Side-chain substitutions in a minibinder against a Chitinophaga protease

The target was a protease from the bacterium Chitinophaga. Its binding site comprised a strand, nearby loops rich in basic residues and a methionine from a helix. The binder was a 76-residue miniprotein.

Target sequence: MKNQFIAMAVILSVFSFTACQQSQSTQHNTTQQVQETTAAVAEPVAADSSIPVLETVMFAPAKVKAGKPILVKFTVNNPTTKEQAFCKWHTPFEQRFLNSFFEVTNSKGEAVQYKGAMAKRVTPPPADTYIKVPAKGSVSAEIDLLMGYKIETPGTYKVVYQGEGVSGLTKVNEVTITVE

Starting binder sequence: MSEELIELGERIVDELGGRFAELYDDEGRRYYFQRDKDGDVFITPTRETAERLRREDEVEVASPEEVERARRRLRR

Computed backbone of the complex, before any changes:
Amino acid sequence: MKNQFIAMAVILSVFSFTACQQSQSTQHNTTQQVQETTAAVAEPVAADSSIPVLETVMFAPAKVKAGKPILVKFTVNNPTTKEQAFCKWHTPFEQRFLNSFFEVTNSKGEAVQYKGAMAKRVTPPPADTYIKVPAKGSVSAEIDLLMGYKIETPGTYKVVYQGEGVSGLTKVNEVTITVE
Amino acid sequence: MSEELIELGERIVDELGGRFAELYDDEGRRYYFQRDKDGDVFITPTRETAERLRREDEVEVASPEEVERARRRLRR
Repeated sequence: MKNQFIAMAVILSVFSFTACQQSQSTQHNTTQQVQETTAAVAEPVAADSSIPVLETVMFAPAKVKAGKPILVKFTVNNPTTKEQAFCKWHTPFEQRFLNSFFEVTNSKGEAVQYKGAMAKRVTPPPADTYIKVPAKGSVSAEIDLLMGYKIETPGTYKVVYQGEGVSGLTKVNEVTITVE
Repeated sequence: MSEELIELGERIVDELGGRFAELYDDEGRRYYFQRDKDGDVFITPTRETAERLRREDEVEVASPEEVERARRRLRR
């Protein structure tokens, strides 16, 4: 299965962390690095013996005045000793809403209407769509939620990231924003 | 927005040389189409979004007559 080995390189190189839980190392034999001593550093959680992948945090102000921008910020942290990368598609790093990559719901659980754009993309993503994150470094970008979502009434809104299948950024926390 | 509208809009944008175009679907809903600098086709129902993207990408506007002509040809 030719496609399988191409996929295998992808799925492994940017392993997620959280998986931690059960048996963790799915592939027990990636050789030494996987097995050796990362453990010494992992003492805090010690859970996941695989090399940590990018860690992404979403931040937004808890309260925003109606009519003002609602800035949602992604900070992507690379805790590893090697440069990593992620695709900017479906993230604030594009600086535009070219697809609906958040789920925004009001306090009644109703979805807020998406009003951004939908882009028909040329696939696979070109190399210049990948954002590099330096070893032990981080990158950040923010985007105004009002550019993509029709938030017109005061109230509390929950924002959940939905772009991980495209960007590769997983386990991004949700945020709650009150518009006054 | 349906896959059918997206495909139609892509064809219309090709017919119009990538220019910004306003179209209506069979239910009378309005959509804006253009091609960006990287060759991707953008589609949005929101005029504010469309105007912003058009200005940022410096896309020329197709005349209503050109849009209608292209749409009629492609509905065959």

In the starting model, the binder's third strand paired with target Met118 and Lys120 through backbone hydrogen bonds. Its first helix touched the same two residues, while its second helix reached target Arg96, Lys115, Gly116 and Met147. All structures and changes in binding came from computation, not experiment. Each trial modified the best design so far, called the reference, and was compared with it.

(1) Substitution of binder threonine 46 to aspartate was predicted to stabilize the complex. This loop residue gave up a hydrogen bond to the backbone of target Lys115 but still lay against the lysine, and the binder shifted, bringing its Met1 onto target Met118. A negative charge probably suited the basic surroundings, although Asp46 formed no salt bridge in this model. The variant became the reference.

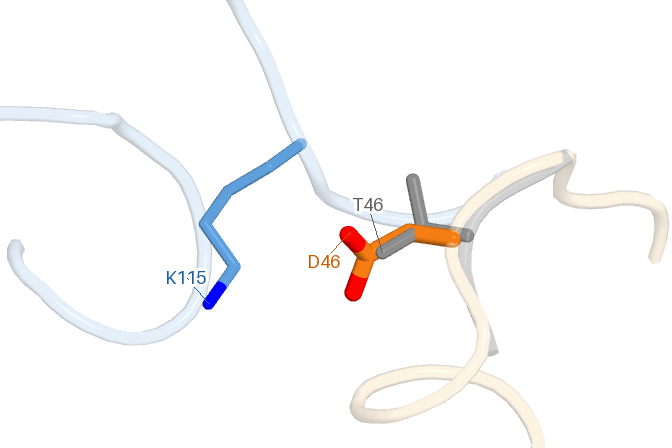
Threonine 46 to aspartate beside target Lys115, with the old binder overlaid on the new pose; the old side chain is gray, the new one orange and the target blue. Each close-up shows one of several predicted models, with close polar atoms joined by dashes; the discussion ignores those that don't recur across predictions.

(2) Changing leucine 53 to glutamine, in the binder's second helix, was predicted to destabilize the complex greatly. The leucine had rested against target Arg96 and Leu98, whereas the variant could not be placed reliably. A polar amide may be a poor partner for the leucine and the aliphatic stem of the arginine.

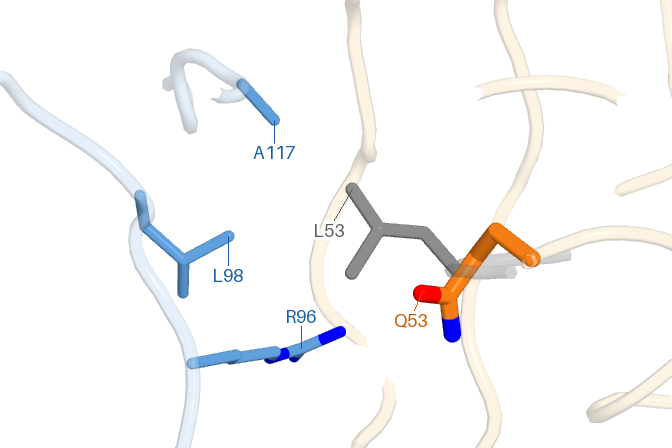
Leucine 53 to glutamine, with target Arg96, Leu98 and Ala117.

(3) A large destabilization was predicted for arginine 52 to phenylalanine, in the same helix. The arginine had lain along target Met147 and hydrogen-bonded to its backbone. The ring instead met target Arg96, and in the shifted pose binder Glu48 lost its salt bridge to target Lys115. A flexible chain may reach Met147 more easily than a rigid ring.

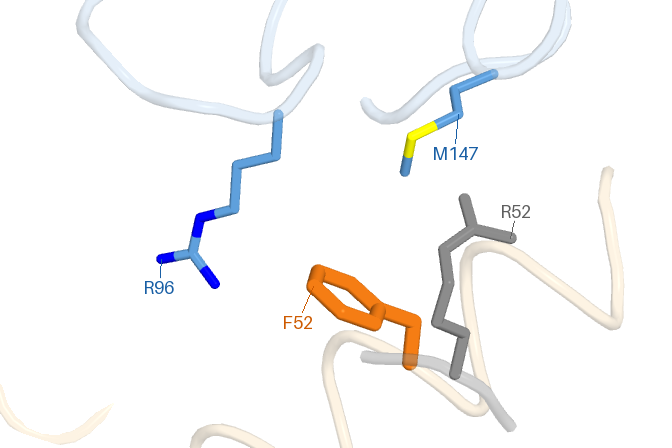
Arginine 52 to phenylalanine, with target Arg96 and Met147.

(4) Aspartate 40 to leucine, in the binder's third strand, left predicted stability about the same. The aspartate had formed a salt bridge with target Arg121 and a hydrogen bond to the backbone of target Val122. Leucine kept the packing against Arg121 and added target Ala119, while target Lys120 lost its packing with binder Glu10 and its backbone bond to binder Val41. The new nonpolar contact may have offset these losses. The substitution was not retained.

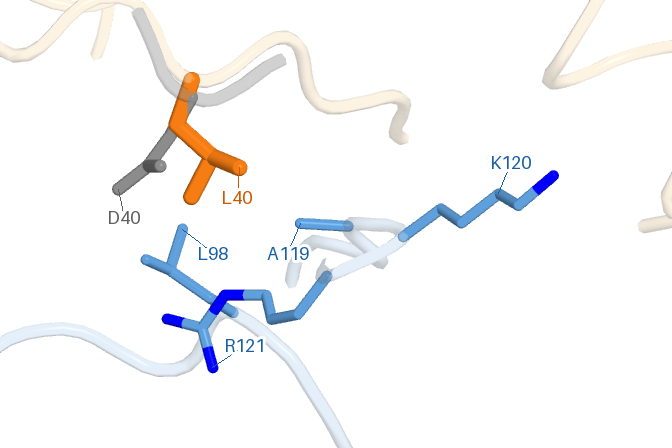
Aspartate 40 to leucine, overlaid in the new pose, with target Leu98, Ala119, Lys120 and Arg121.

(5) Together, isoleucine 43 to phenylalanine and aspartate 57 to tryptophan were predicted to destabilize the complex. In the binder's third strand, Phe43 kept the backbone bond to target Met118 and added packing against Met118 and Ala119. In its second helix, Trp57 exchanged a salt bridge with target Arg96 for contact with target Leu98. The binder moved, and its Thr49 gained a contact while its Met1, Arg52 and Leu53 lost interactions. Neither substitution could be blamed individually.

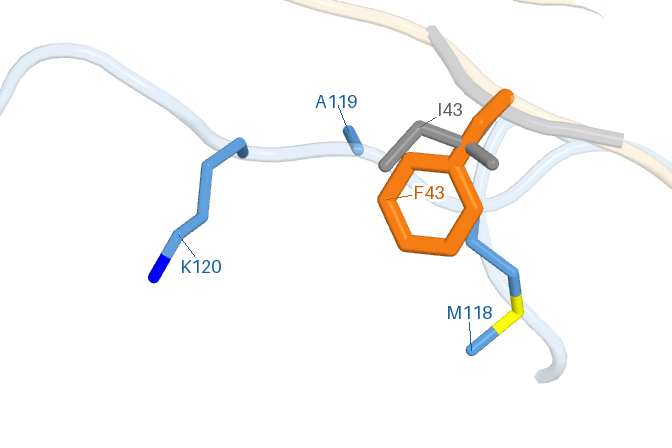
Isoleucine 43 to phenylalanine, with target Met118, Ala119 and Lys120.

(6) Little change in stability was predicted for arginine 47 to glutamate, in the binder's second helix. Although the pose shifted, neither side chain engaged the target consistently, which probably explains why the charge reversal was tolerated. The reference kept its arginine.

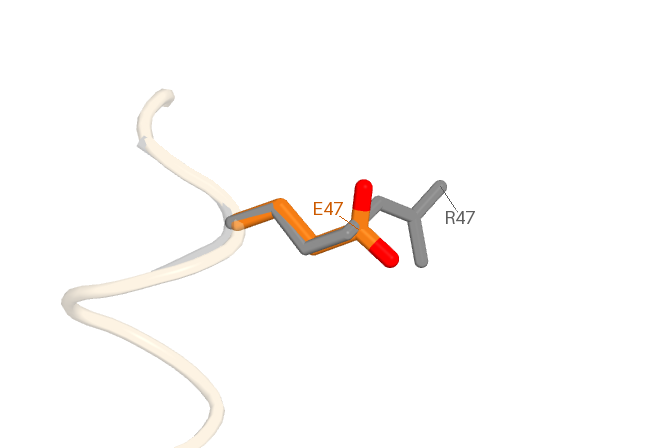
Arginine 47 to glutamate, overlaid in the new pose, with no target residue near enough to draw.

(7) Arginine 11 to glutamate, combined with alanine 62 to leucine, was predicted to destabilize the complex severely. Neither original residue, in the binder's first helix and a loop respectively, had made lasting contact with the target, yet the variant had no dependable binding mode. The contacts did not explain this result, and an effect on the binder's own fold was only a possibility.

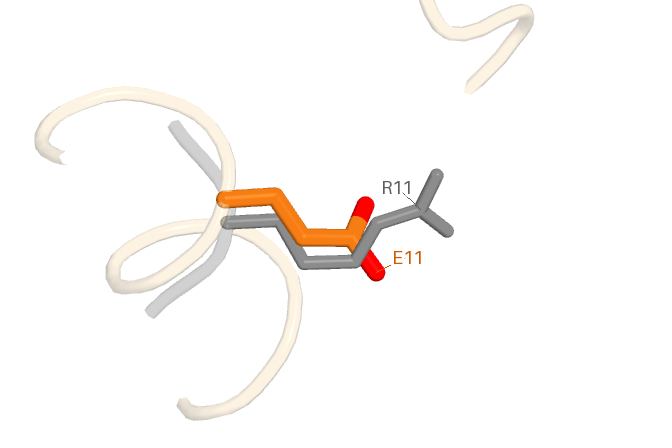
Arginine 11 to glutamate, with the variant overlaid on the earlier pose and no target residue near enough to draw.

(8) Threonine 44 to valine, in the binder's third strand, was predicted to be strongly destabilizing. Valine, similar in shape, still touched target Ala117, but lacked the hydroxyl to hydrogen-bond with the backbone of target Gly116. As the binder shifted, its Glu48 lost the salt bridge to target Lys115 and its Arg52 the hydrogen bond to target Met147. The hydroxyl thus appeared to help position the neighboring helix on the target.

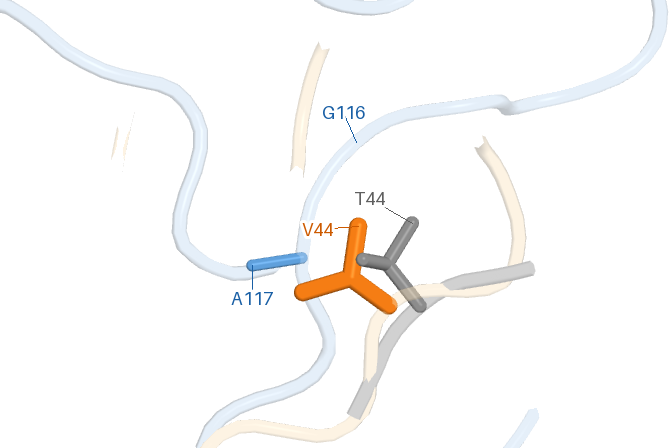
Threonine 44 to valine, overlaid in the new pose, with target Gly116 and Ala117.

(9) Pairing aspartate 40 to valine with arginine 52 to methionine was predicted to destabilize the complex. Binder Val40 only grazed target Ala119, forfeiting the aspartate's interactions with target Arg121 and Val122. Binder Met52 stayed against target Met147 without the backbone hydrogen bond. Elsewhere, binder Asp46 gained a salt bridge to target Lys115, and binder Met1 left target Met118. Valine may have been too short to compensate as leucine seemed to, although the two substitutions were not separated.

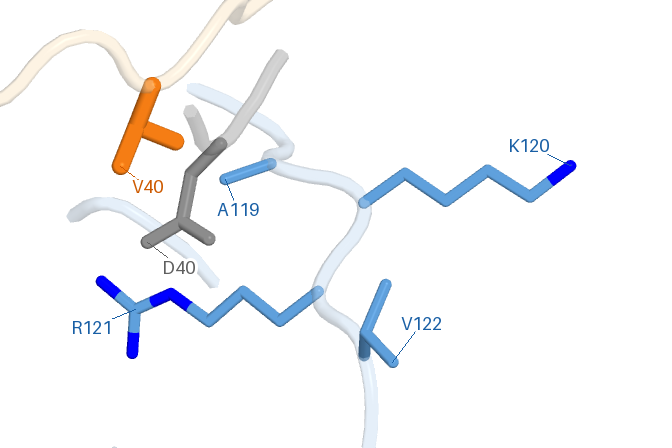
Aspartate 40 to valine, with target Ala119, Lys120, Arg121 and Val122.

(10) With leucine 53 to isoleucine, the complex was predicted to be much less stable. In the altered pose, the isoleucine merely brushed target Arg96, Leu98 and Ala117, whereas leucine had fitted against the first two. Because these isomers are both hydrophobic, shape probably mattered: branching next to the backbone changes a side chain's reach and is less favorable in a helix.

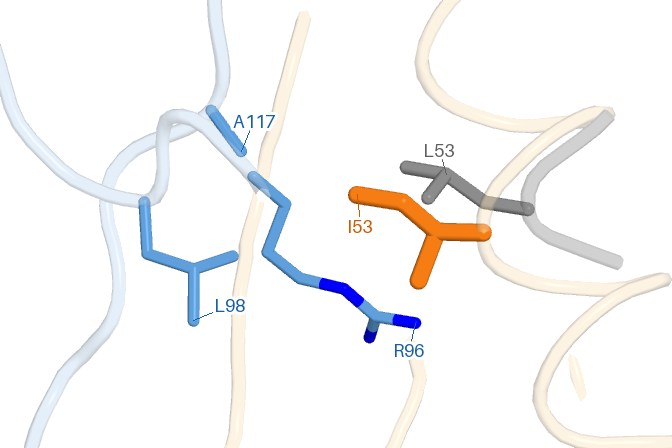
Leucine 53 to isoleucine, with target Arg96, Leu98 and Ala117.

(11) Phenylalanine 42 to isoleucine and isoleucine 43 to proline were jointly predicted to destabilize the complex greatly. Binder Phe42 had covered target Leu98 and Ala119, and binder Ile43 had paired with the backbone of target Met118. No credible arrangement emerged for the variant. Proline lacks an amide hydrogen and disrupts strands, making it the likelier cause, though it was not tested alone.

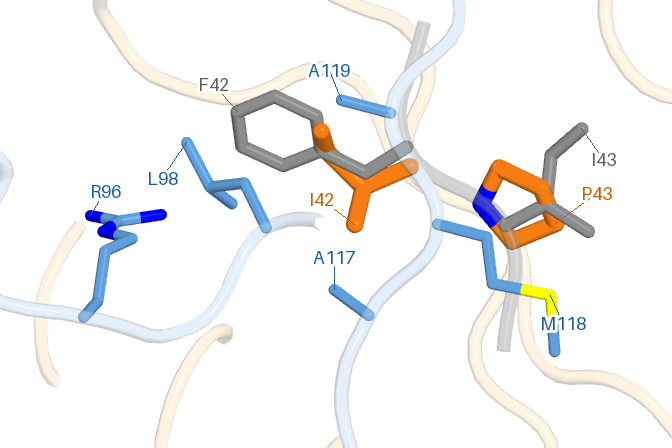
Phenylalanine 42 to isoleucine and isoleucine 43 to proline, with target Arg96, Leu98 and Ala117 to Ala119.

(12) Aspartate 57 to histidine brought a large predicted destabilization. The aspartate had tied the binder's second helix to target Arg96 through a salt bridge, and with histidine the binder's position became uncertain. A mostly neutral imidazole presumably could not stand in for the carboxylate.

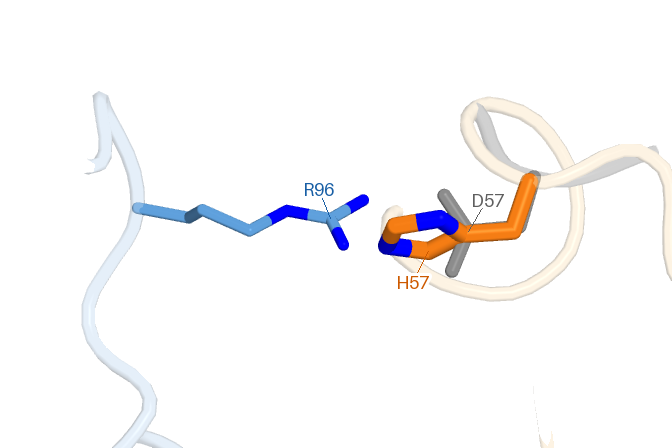
Aspartate 57 to histidine beside target Arg96, with the variant overlaid on the earlier pose.

(13) Threonine 44 to isoleucine, made alongside aspartate 57 to histidine, was predicted to destabilize the complex strongly. The pair removed both the hydroxyl that bonded to target Gly116 and the charge that paired with target Arg96, and no well-defined pose resulted. Since histidine alone had been very damaging, the isoleucine's own cost could not be judged.

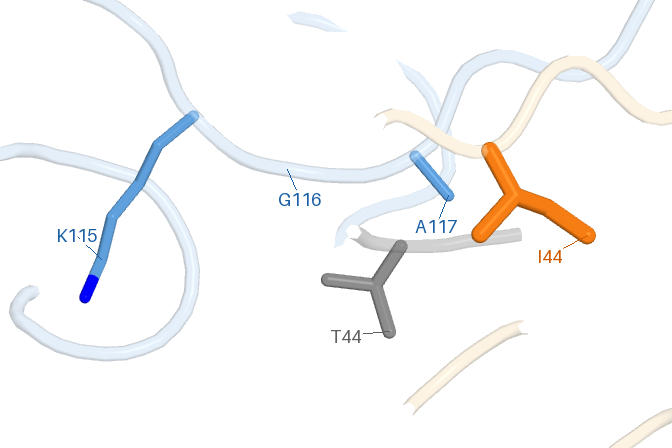
Threonine 44 to isoleucine, with target Lys115, Gly116 and Ala117.

(14) Glutamate 3 to phenylalanine, in the binder's first helix, was predicted to be roughly neutral. Neither residue held a persistent contact with the target, so the ring apparently added no useful packing. Binder Asp46 formed a salt bridge with target Lys115 in the shifted pose, without clear benefit, and the reference was unchanged.

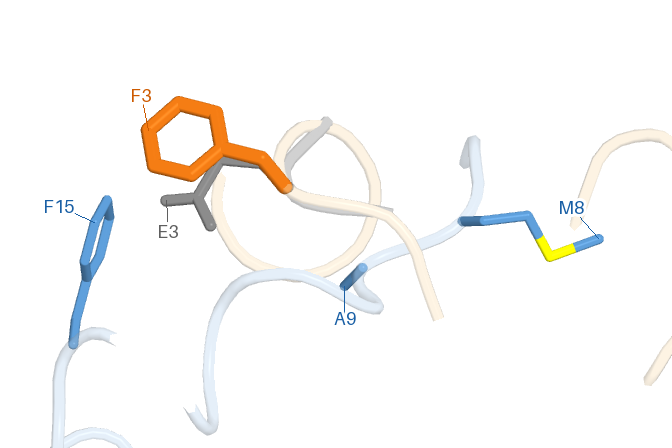
Glutamate 3 to phenylalanine, overlaid in the new pose, with target Met8, Ala9 and Phe15.

(15) Changing phenylalanine 42 to leucine, in the binder's third strand, was predicted to stabilize the complex. Leucine touched target Leu98 and Ala119 as the ring had, while a shift in pose brought binder Ile6 against target Met118. The smaller side chain may have let the binder settle more comfortably while preserving the hydrophobic contact. This variant, carrying Leu42 and Asp46, became the reference.

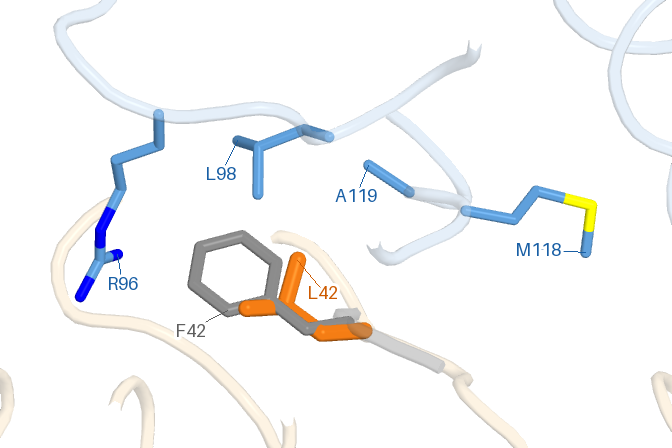
Phenylalanine 42 to leucine, with target Arg96, Leu98, Met118 and Ala119.

(16) For aspartate 36 to glutamate with leucine 53 to glutamate, the prediction was a large destabilization. Asp36, in the binder's second strand, had only skimmed target Arg96 and Leu98, while binder Leu53 had packed against Arg96. Both glutamates formed salt bridges with that arginine, but binder Glu56 and Asp57 lost theirs. Binder Leu42 and Thr49 gained contact with target Ala117, and binder Ile6 left target Met118. The new acids seemed to displace existing partners of Arg96 while sacrificing nonpolar packing, although their separate effects were unknown.

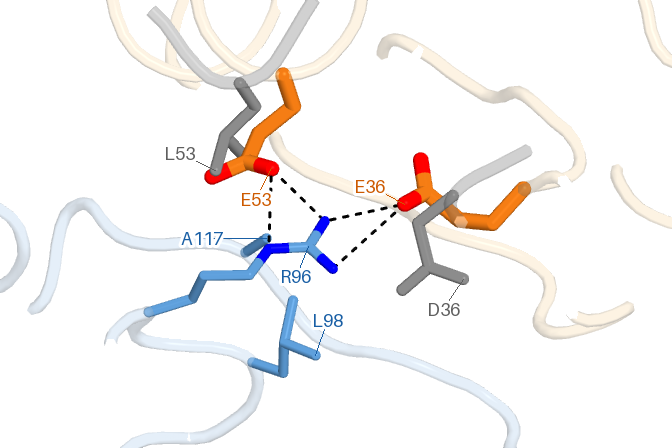
Leucine 53 to glutamate and aspartate 36 to glutamate, with target Arg96, Leu98 and Ala117.

(17) Valine 41 to leucine, combined with arginine 52 to methionine, was predicted to stabilize the complex. In the binder's third strand, Leu41 kept the backbone bond to target Lys120 and also packed against that residue, plausibly through its longer reach. Binder Met52 retained contact with target Met147 but lost the hydrogen bond, and binder Asp46 gained a salt bridge to target Lys115. Neither substitution was tested alone, so the gain belonged to the pair, and both were carried forward.

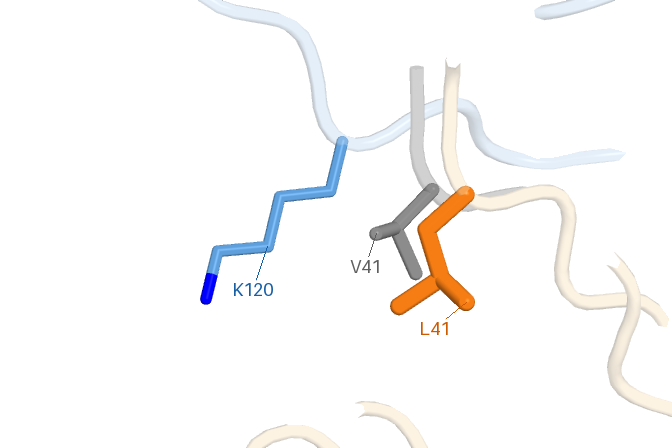
Valine 41 to leucine beside target Lys120.

The best design overall combined Leu41, Leu42, Asp46 and Met52. Its interface was modeled with confidence, and its complex was predicted to be far more stable than that of the starting binder.

Final binder sequence: MSEELIELGERIVDELGGRFAELYDDEGRRYYFQRDKDGDLLITPDRETAEMLRREDEVEVASPEEVERARRRLRR

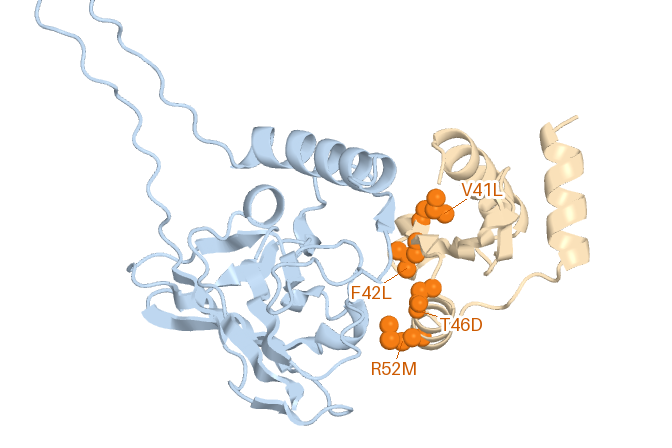
The final complex, with the target pale blue, the binder pale orange and the side chains that differ from the start as orange spheres.

Taken together, the predictions favored a binder that paired its strand with target Lys120 and Met118 through the backbone at positions 41 and 43, with aliphatic side chains adding packing. Leucine was preferred to phenylalanine at binder position 42, over target Leu98 and Ala119, and position 44 called for threonine, whose hydroxyl reached the backbone of target Gly116. Binder position 40 accepted aspartate or leucine beside target Arg121, while binder Ile6 and Glu10 supplied further contacts to the target strand.

Around this strand, the favored design met basic residues with acids: binder Asp46 and Glu48 at target Lys115, and binder Glu56 and Asp57 at target Arg96. It kept leucine at binder position 53 against Arg96, and a long, flexible side chain at position 52 against target Met147. The predictions argued against polar or beta-branched residues at binder position 53, phenylalanine at 52, and loss of the hydroxyl at 44 or the carboxylate at 57. More tentatively, since the evidence came from paired substitutions, they also disfavored proline in the pairing strand and additional acids crowded around target Arg96.